Q: A tryptophan sits among the methionines and basic residues of the first helix of this target, a helicase sequence from Endozoicomonas. The binder is a nanobody, numbered sequentially like the target.

Target: MKFRMLLWILGQMMKRASKKSAAFQKTLKDQNLTFQLSSKDGVARHFVVKDEKVYPKSGTTSEPTFELSFSSAKKGFEILTAKKSQVAFMKGVQEKDIIASGDLSKIMWFQSMTAAMKR

Starting nanobody: DVQLVESGGGLVNPGGSLRLSCAASGRTVSDTIMGWFRQAPGKEREFVVAILPNGLTHDAVSLEGRFTISRDNAKNTVYLQINSLRPEDTAVYYCASPRDDDTDTDDIEDFFGYWGQGTLVTVSS

The predicted pose of the binder on its target:
């Protein structure tokens, strides 16, 4: 419900920022990856990043570069929309509300990319 | 139950500015996605801008950043600041809040299920 809407909106925000935001465009330079945002109760979207563009896709993909899996759609919505996103993310990892898998070095990239959207 | 009441519409000159308000009840505006839409005479309702609980916003590309959404959590109210007004901005402006159910769609309007009655903005030509 709210998490599915959020993932769709985030995808549209990334697409627009790739065309209009210099800060966001910089984070996409030389990136070629697919990331997945999902919840254990069945919500998922994945995002292909290549050629300095973002391609949001519905559903899961096999072998994403990295995945953030939330314990529930409700938790995913709360963490990704928290005012203090870094704090909420770290707390979510500590409390096992977020399970990260794949190339975890890209988590830092993900955080810098989302921070660039907020500008 | 969810109620949204828009206000602040009126007649404005081109190049001017206007702030619309949306007073909400039955839903906390800081805990949900809130959106503004508009419907010009003879046209379909179109998306203007949305705000997420964390303050991130998403606006329609065609509006060139002239529309800014904000909120006052103490008053449970969402605002739409409209700048550099043009005659084509003449429309009824609607505040909207998401559906309660799980919607599987690629159209942003379909995620919204609670609508105010609208407030008219007229920009003189």

How do they meet?

A: All structures and binding effects here are inferred by computation, not observed. That tryptophan, the target's Trp8, lies against Ile108 and Phe111 of the binder's CDR3 loop, while CDR2 stretches between target Arg16 and Thr81. Each trial is compared with the working design, the best so far, which is initially the starting nanobody.

Q: What happens in the first trial, D31W+D102I+D106Y?

A: Binder Asp102 forms a salt bridge with target Arg4 and a hydrogen bond to the backbone of Met1, while Asp31 and Asp106 only graze the target. Computed binding goes down sharply, and no reliable pose emerges. Losing Asp102's contacts is a plausible cause, but the substitutions are not separated.

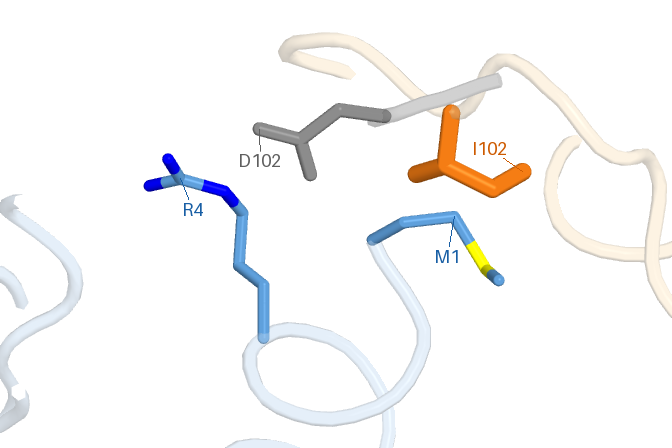
D102I is overlaid on the earlier pose, with the old side chain gray, the new one orange, and target Met1 and Arg4 blue. In every panel, a dashed line is a polar contact in that particular model; the description keeps to bonds found in a majority of the models.

Q: And D102S alone?

A: This replaces the same partner of target Met1 and Arg4. The variant is predicted to bind far worse and has no dependable placement. Serine is polar but uncharged, which suggests that the charge facing Arg4 matters.

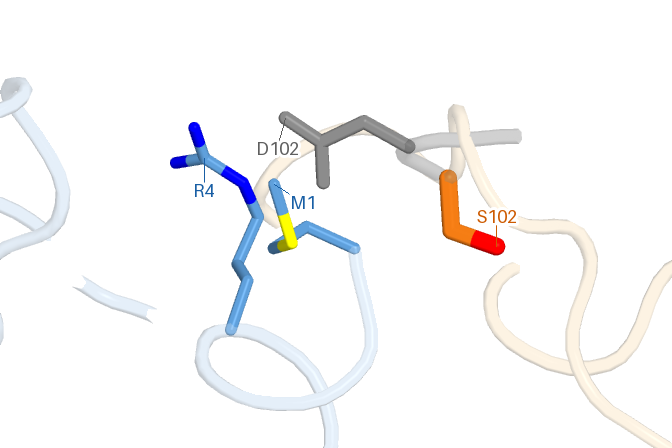
D102S is shown beside target Met1 and Arg4.

Q: What about P53T+H58M+D101V?

A: Binder Pro53 rests against target Phe77 and Thr81, His58 lies against Gln12 and Met13, and Asp101 brushes Met1. The variant is much less likely to bind, by the model. Without a trustworthy pose, the contacts cannot say which substitution is responsible.

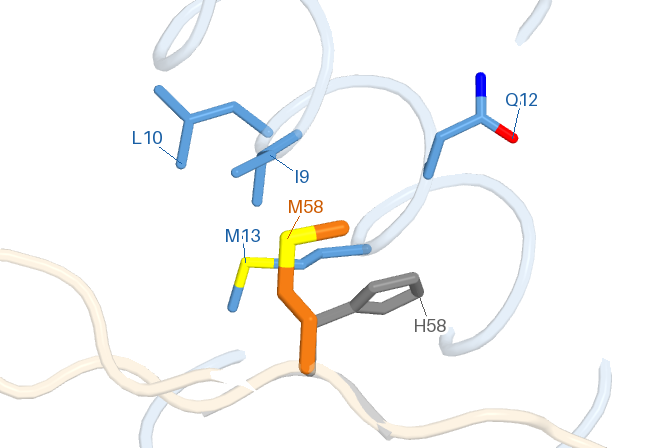
H58M is overlaid on the earlier pose near target Ile9, Leu10, Gln12 and Met13.

Q: How does D102P fare?

A: The aspartate that holds target Met1 and Arg4 becomes proline. Computed binding goes down steeply, leaving the pose uncertain. Proline may strain the loop, but the missing charge would explain both this result and serine's.

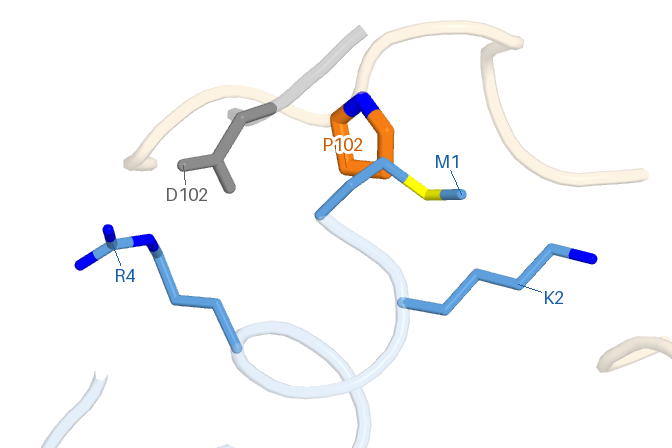
D102P is overlaid on the earlier pose near target Met1, Lys2 and Arg4.

Q: And N54R+D102A?

A: Besides Arg4's partner, this replaces binder Asn54, which contacts target Thr81 and Ala82 and shares a backbone-to-backbone hydrogen bond with Thr81. The design is predicted to bind far worse, with no clear pose. That fits the other Asp102 variants, though Arg54 may contribute.

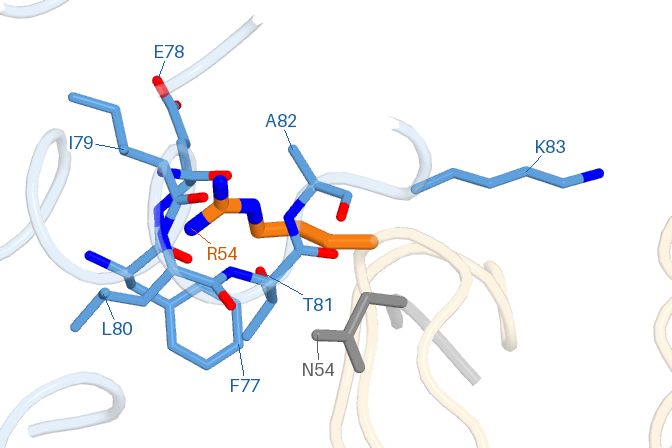
N54R is overlaid on the earlier pose beside target Phe77 through Lys83.

Q: What does L56E+T103W do?

A: Binder Leu56 nestles against target Met13 and Lys118, while Thr103 hardly reaches Arg4. Computed binding goes down greatly, and the complex is unresolved. A charge beside methionine could be costly, as could tryptophan's bulk.

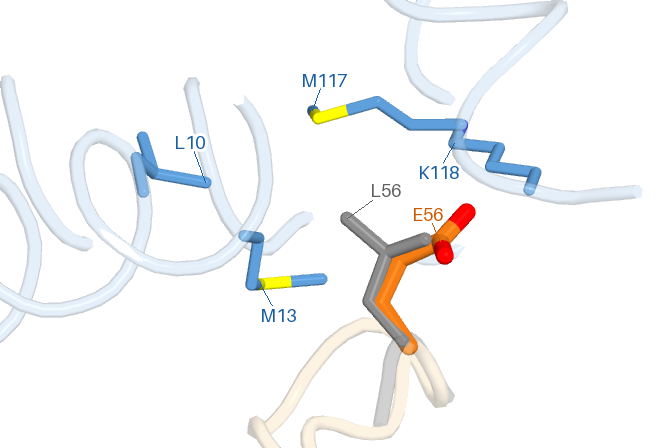
L56E is overlaid on the earlier pose near target Leu10, Met13, Met117 and Lys118.

Q: What about P53I?

A: This removes only the proline lying against target Phe77 and Thr81. By the model, the nanobody is far less likely to bind, and it cannot be placed reliably. Isoleucine is also nonpolar, so proline's compact ring or its restraint on the backbone probably matters.

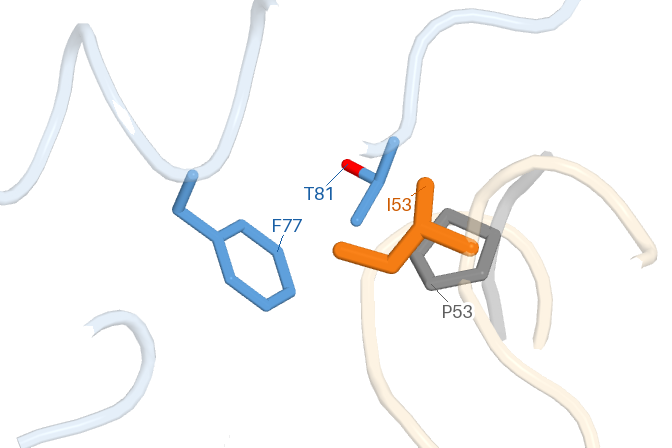
P53I is overlaid on the earlier pose beside target Phe77 and Thr81.

Q: And T32L+N54Q?

A: Binder Thr32 skims target Lys2, and Asn54 sits against Thr81 and Ala82. This variant is predicted to bind much worse, without a credible pose. Glutamine's extra length might disturb the turn, but Leu32 could also be responsible.

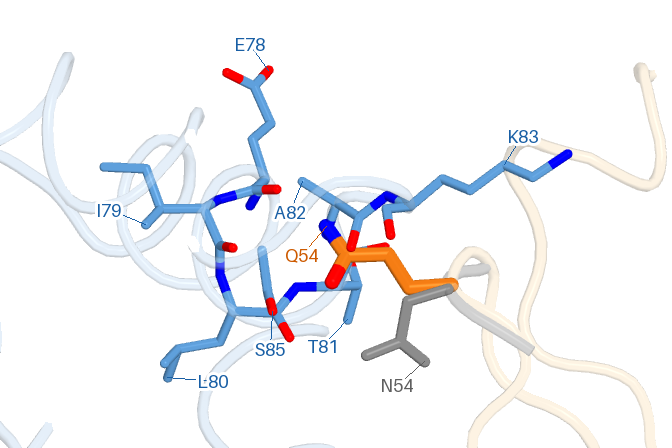
N54Q is overlaid on the earlier pose near target Thr81, Ala82 and Lys83.

Q: What does N54L do by itself?

A: Leucine replaces the asparagine bonded to target Thr81. Computed binding goes down heavily, and no firm pose remains. That bond uses backbone atoms, so the effect may be indirect: asparagine may support a turn shape that leucine, and perhaps glutamine and arginine, adopt less readily.

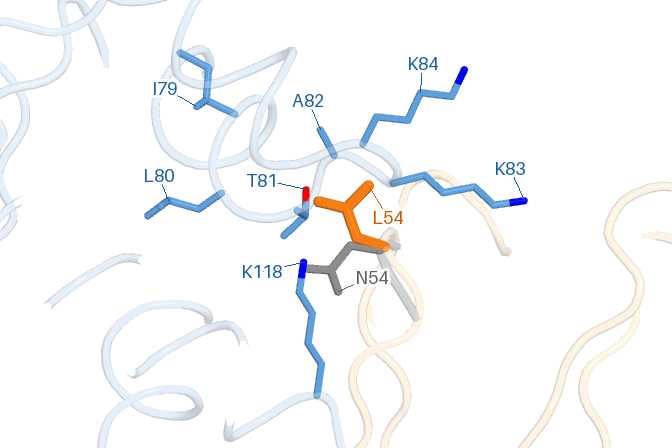
N54L is overlaid on the earlier pose near target Ile79 through Lys84 and Lys118.

Q: How about R99G?

A: Binder Arg99 makes only glancing contact with target Met1. Computed binding goes up sharply, and this becomes the working design. Gly99 hydrogen-bonds through its backbone to target Lys2. Removing a bulky positive side chain probably eases repulsion from this basic helix, and glycine's flexibility may help the loop settle.

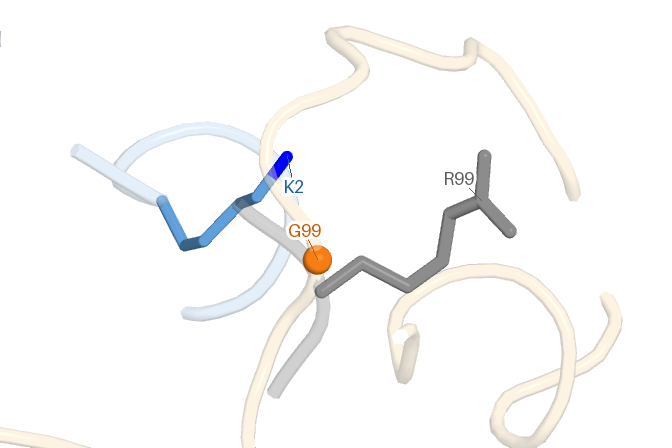
R99G is shown beside target Lys2.

Q: And H58Y+D104E?

A: In the working design, His58 touches target Ile9, Gln12 and Met13, and Asp104 leans on Arg4. The variant is predicted to bind better, so both substitutions carry forward. Tyr58 keeps those contacts and adds target Arg16, while Glu104 forms salt bridges with Arg4 and Arg45. Binder Leu52 and Val61 lose touch with target Ile9 and Arg16, respectively. Longer reach may help at both substituted positions, though neither is tested alone.

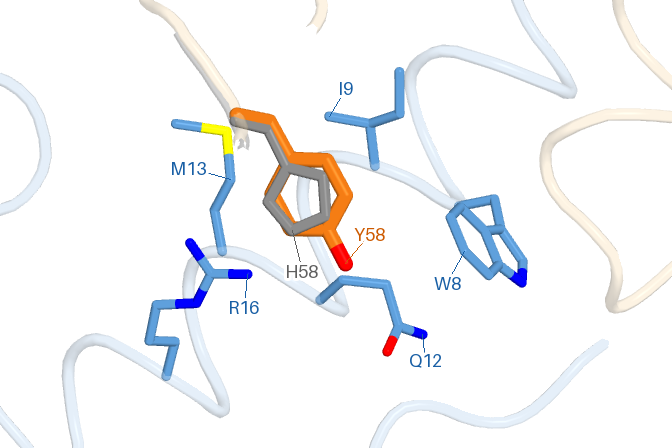
H58Y is shown with target Trp8, Ile9, Gln12, Met13 and Arg16.

Q: What comes of L52Y+T103I+F111I?

A: Binder Leu52 contacts target Leu6, Thr103 grazes Met1 and Arg4, and Phe111 covers Met1, Arg4, Met5 and Trp8. The variant is much less likely to bind, by the model, and its pose is unreliable. Crowding at position 52 or loss of the ring at 111 could explain it.

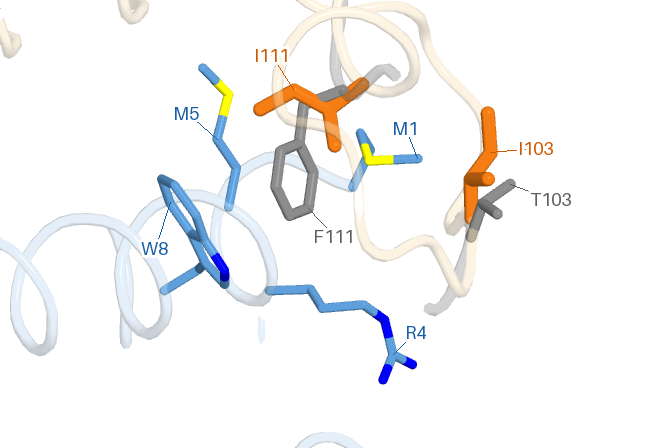
F111I and T103I are overlaid on the earlier pose near target Met1, Arg4, Met5 and Trp8.

Q: What about D31T+T32D+T103V?

A: All three binder residues touch only lightly: Asp31 and Thr32 at target Lys2 and Phe77, Thr103 at Met1 and Arg4. Computed binding goes up, and all three substitutions enter the working design. Asp32 forms a salt bridge with target Lys2, Thr31 and Val103 remain peripheral, and Phe111 loses contact with Arg4. Shifting the acid one position along CDR1 plausibly helps, although that effect is not isolated.

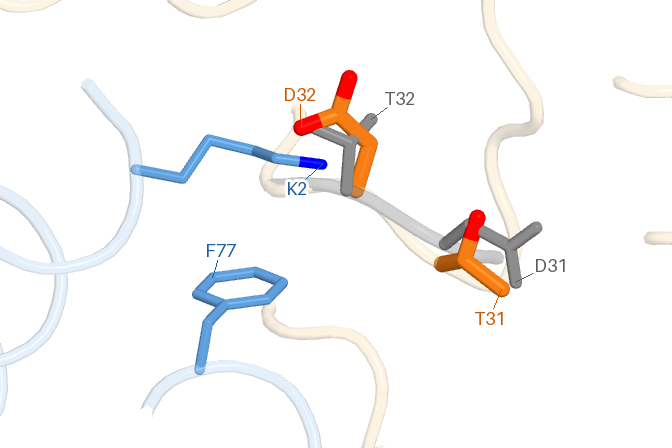
D31T and T32D are shown with target Lys2 and Phe77.

Q: And L56I+E104Q+T105I?

A: Binder Leu56 meets target Met13 and Lys118, Glu104 pairs with Arg4 and Arg45, and Thr105 brushes Trp8. The variant is predicted to bind worse, so the working design stays. Ile56 keeps only Lys118, Gln104 has no consistent contact, and Ile105 remains marginal. Elsewhere, binder Asp32 loses its bridge to Lys2 and Ile33 loses Ile9, while Thr31 gains a backbone hydrogen bond to Lys2 and Phe111 regains Arg4. Lost charge pairing and poorer packing may both contribute.

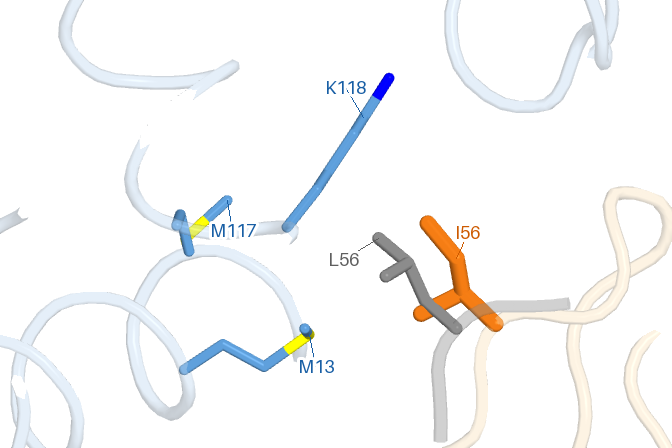
L56I is shown with target Met13, Met117 and Lys118.

Q: How does I33T+F111L turn out?

A: Binder Ile33 fits against target Met5, Ile9 and Phe77, and Phe111 against Met5 and Trp8. Computed binding goes down by a large margin. Thr33 retains only Met5, and Leu111 touches Met1, Arg4 and Met5 but misses Trp8. Binder Pro53 trades target Thr81 for Lys2, and Asn54 gains Phe77 but loses its backbone bond to Thr81. Target Lys2 swaps its salt bridge with Asp32 for a bond to Thr31's backbone. The smaller side chains seem to let the interface slip.

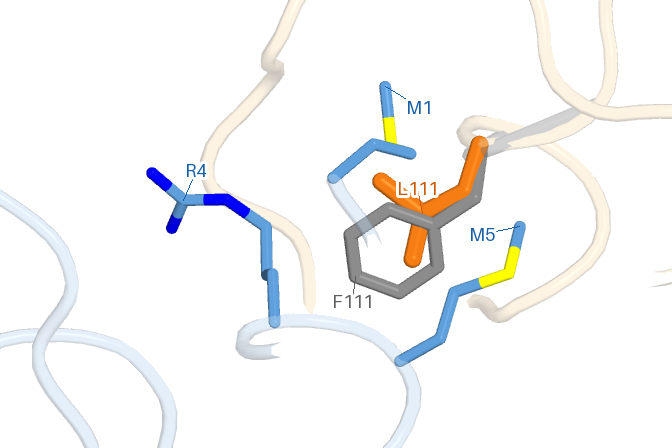
F111L is shown near target Met1, Arg4 and Met5, with the old binder overlaid on the new pose.

Q: Which design is best overall?

A: The one carrying D31T+T32D+H58Y+R99G+T103V+D104E. It is predicted to bind far better than the start, with a confidently modelled interface.

Final nanobody: DVQLVESGGGLVNPGGSLRLSCAASGRTVSTDIMGWFRQAPGKEREFVVAILPNGLTYDAVSLEGRFTISRDNAKNTVYLQINSLRPEDTAVYYCASPGDDDVETDDIEDFFGYWGQGTLVTVSS

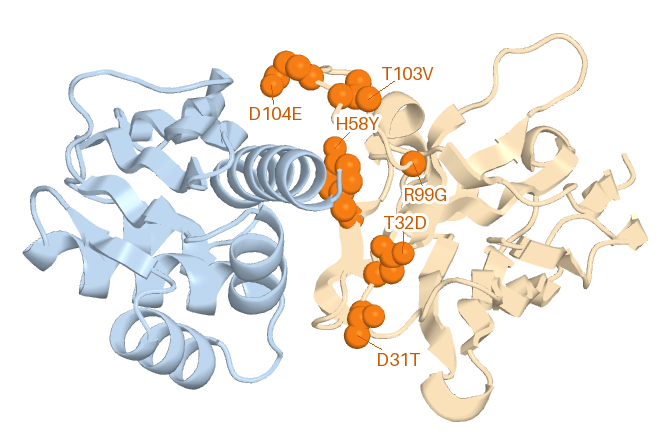
The final complex shows the target in pale blue and the binder in pale orange, with side chains that differ from the start as orange spheres.

Q: What does this target want from a binder?

A: The predictions favor acids around a nonpolar center. Binder Asp32 faces target Lys2, Asp102 faces Arg4, Glu104 reaches Arg4 and Arg45, and Asp59, never varied, pairs with Arg16. Glycine is strongly favored over arginine at 99.

In the center, the binder's Ile33, Leu52, Leu56, Ile108 and Phe112, with the rings of Tyr58 and Phe111, cover the helix face bearing target Met5, Trp8, Ile9 and Met13. Binder Pro53 and Asn54 hold the turn against target Thr81.

The predictions most clearly disfavor replacing Asp102, Pro53 or Asn54, where single substitutions are costly. From combined substitutions only, they also caution against shrinking Ile33 or Phe111, enlarging Leu52, changing Leu56 or neutralizing Glu104.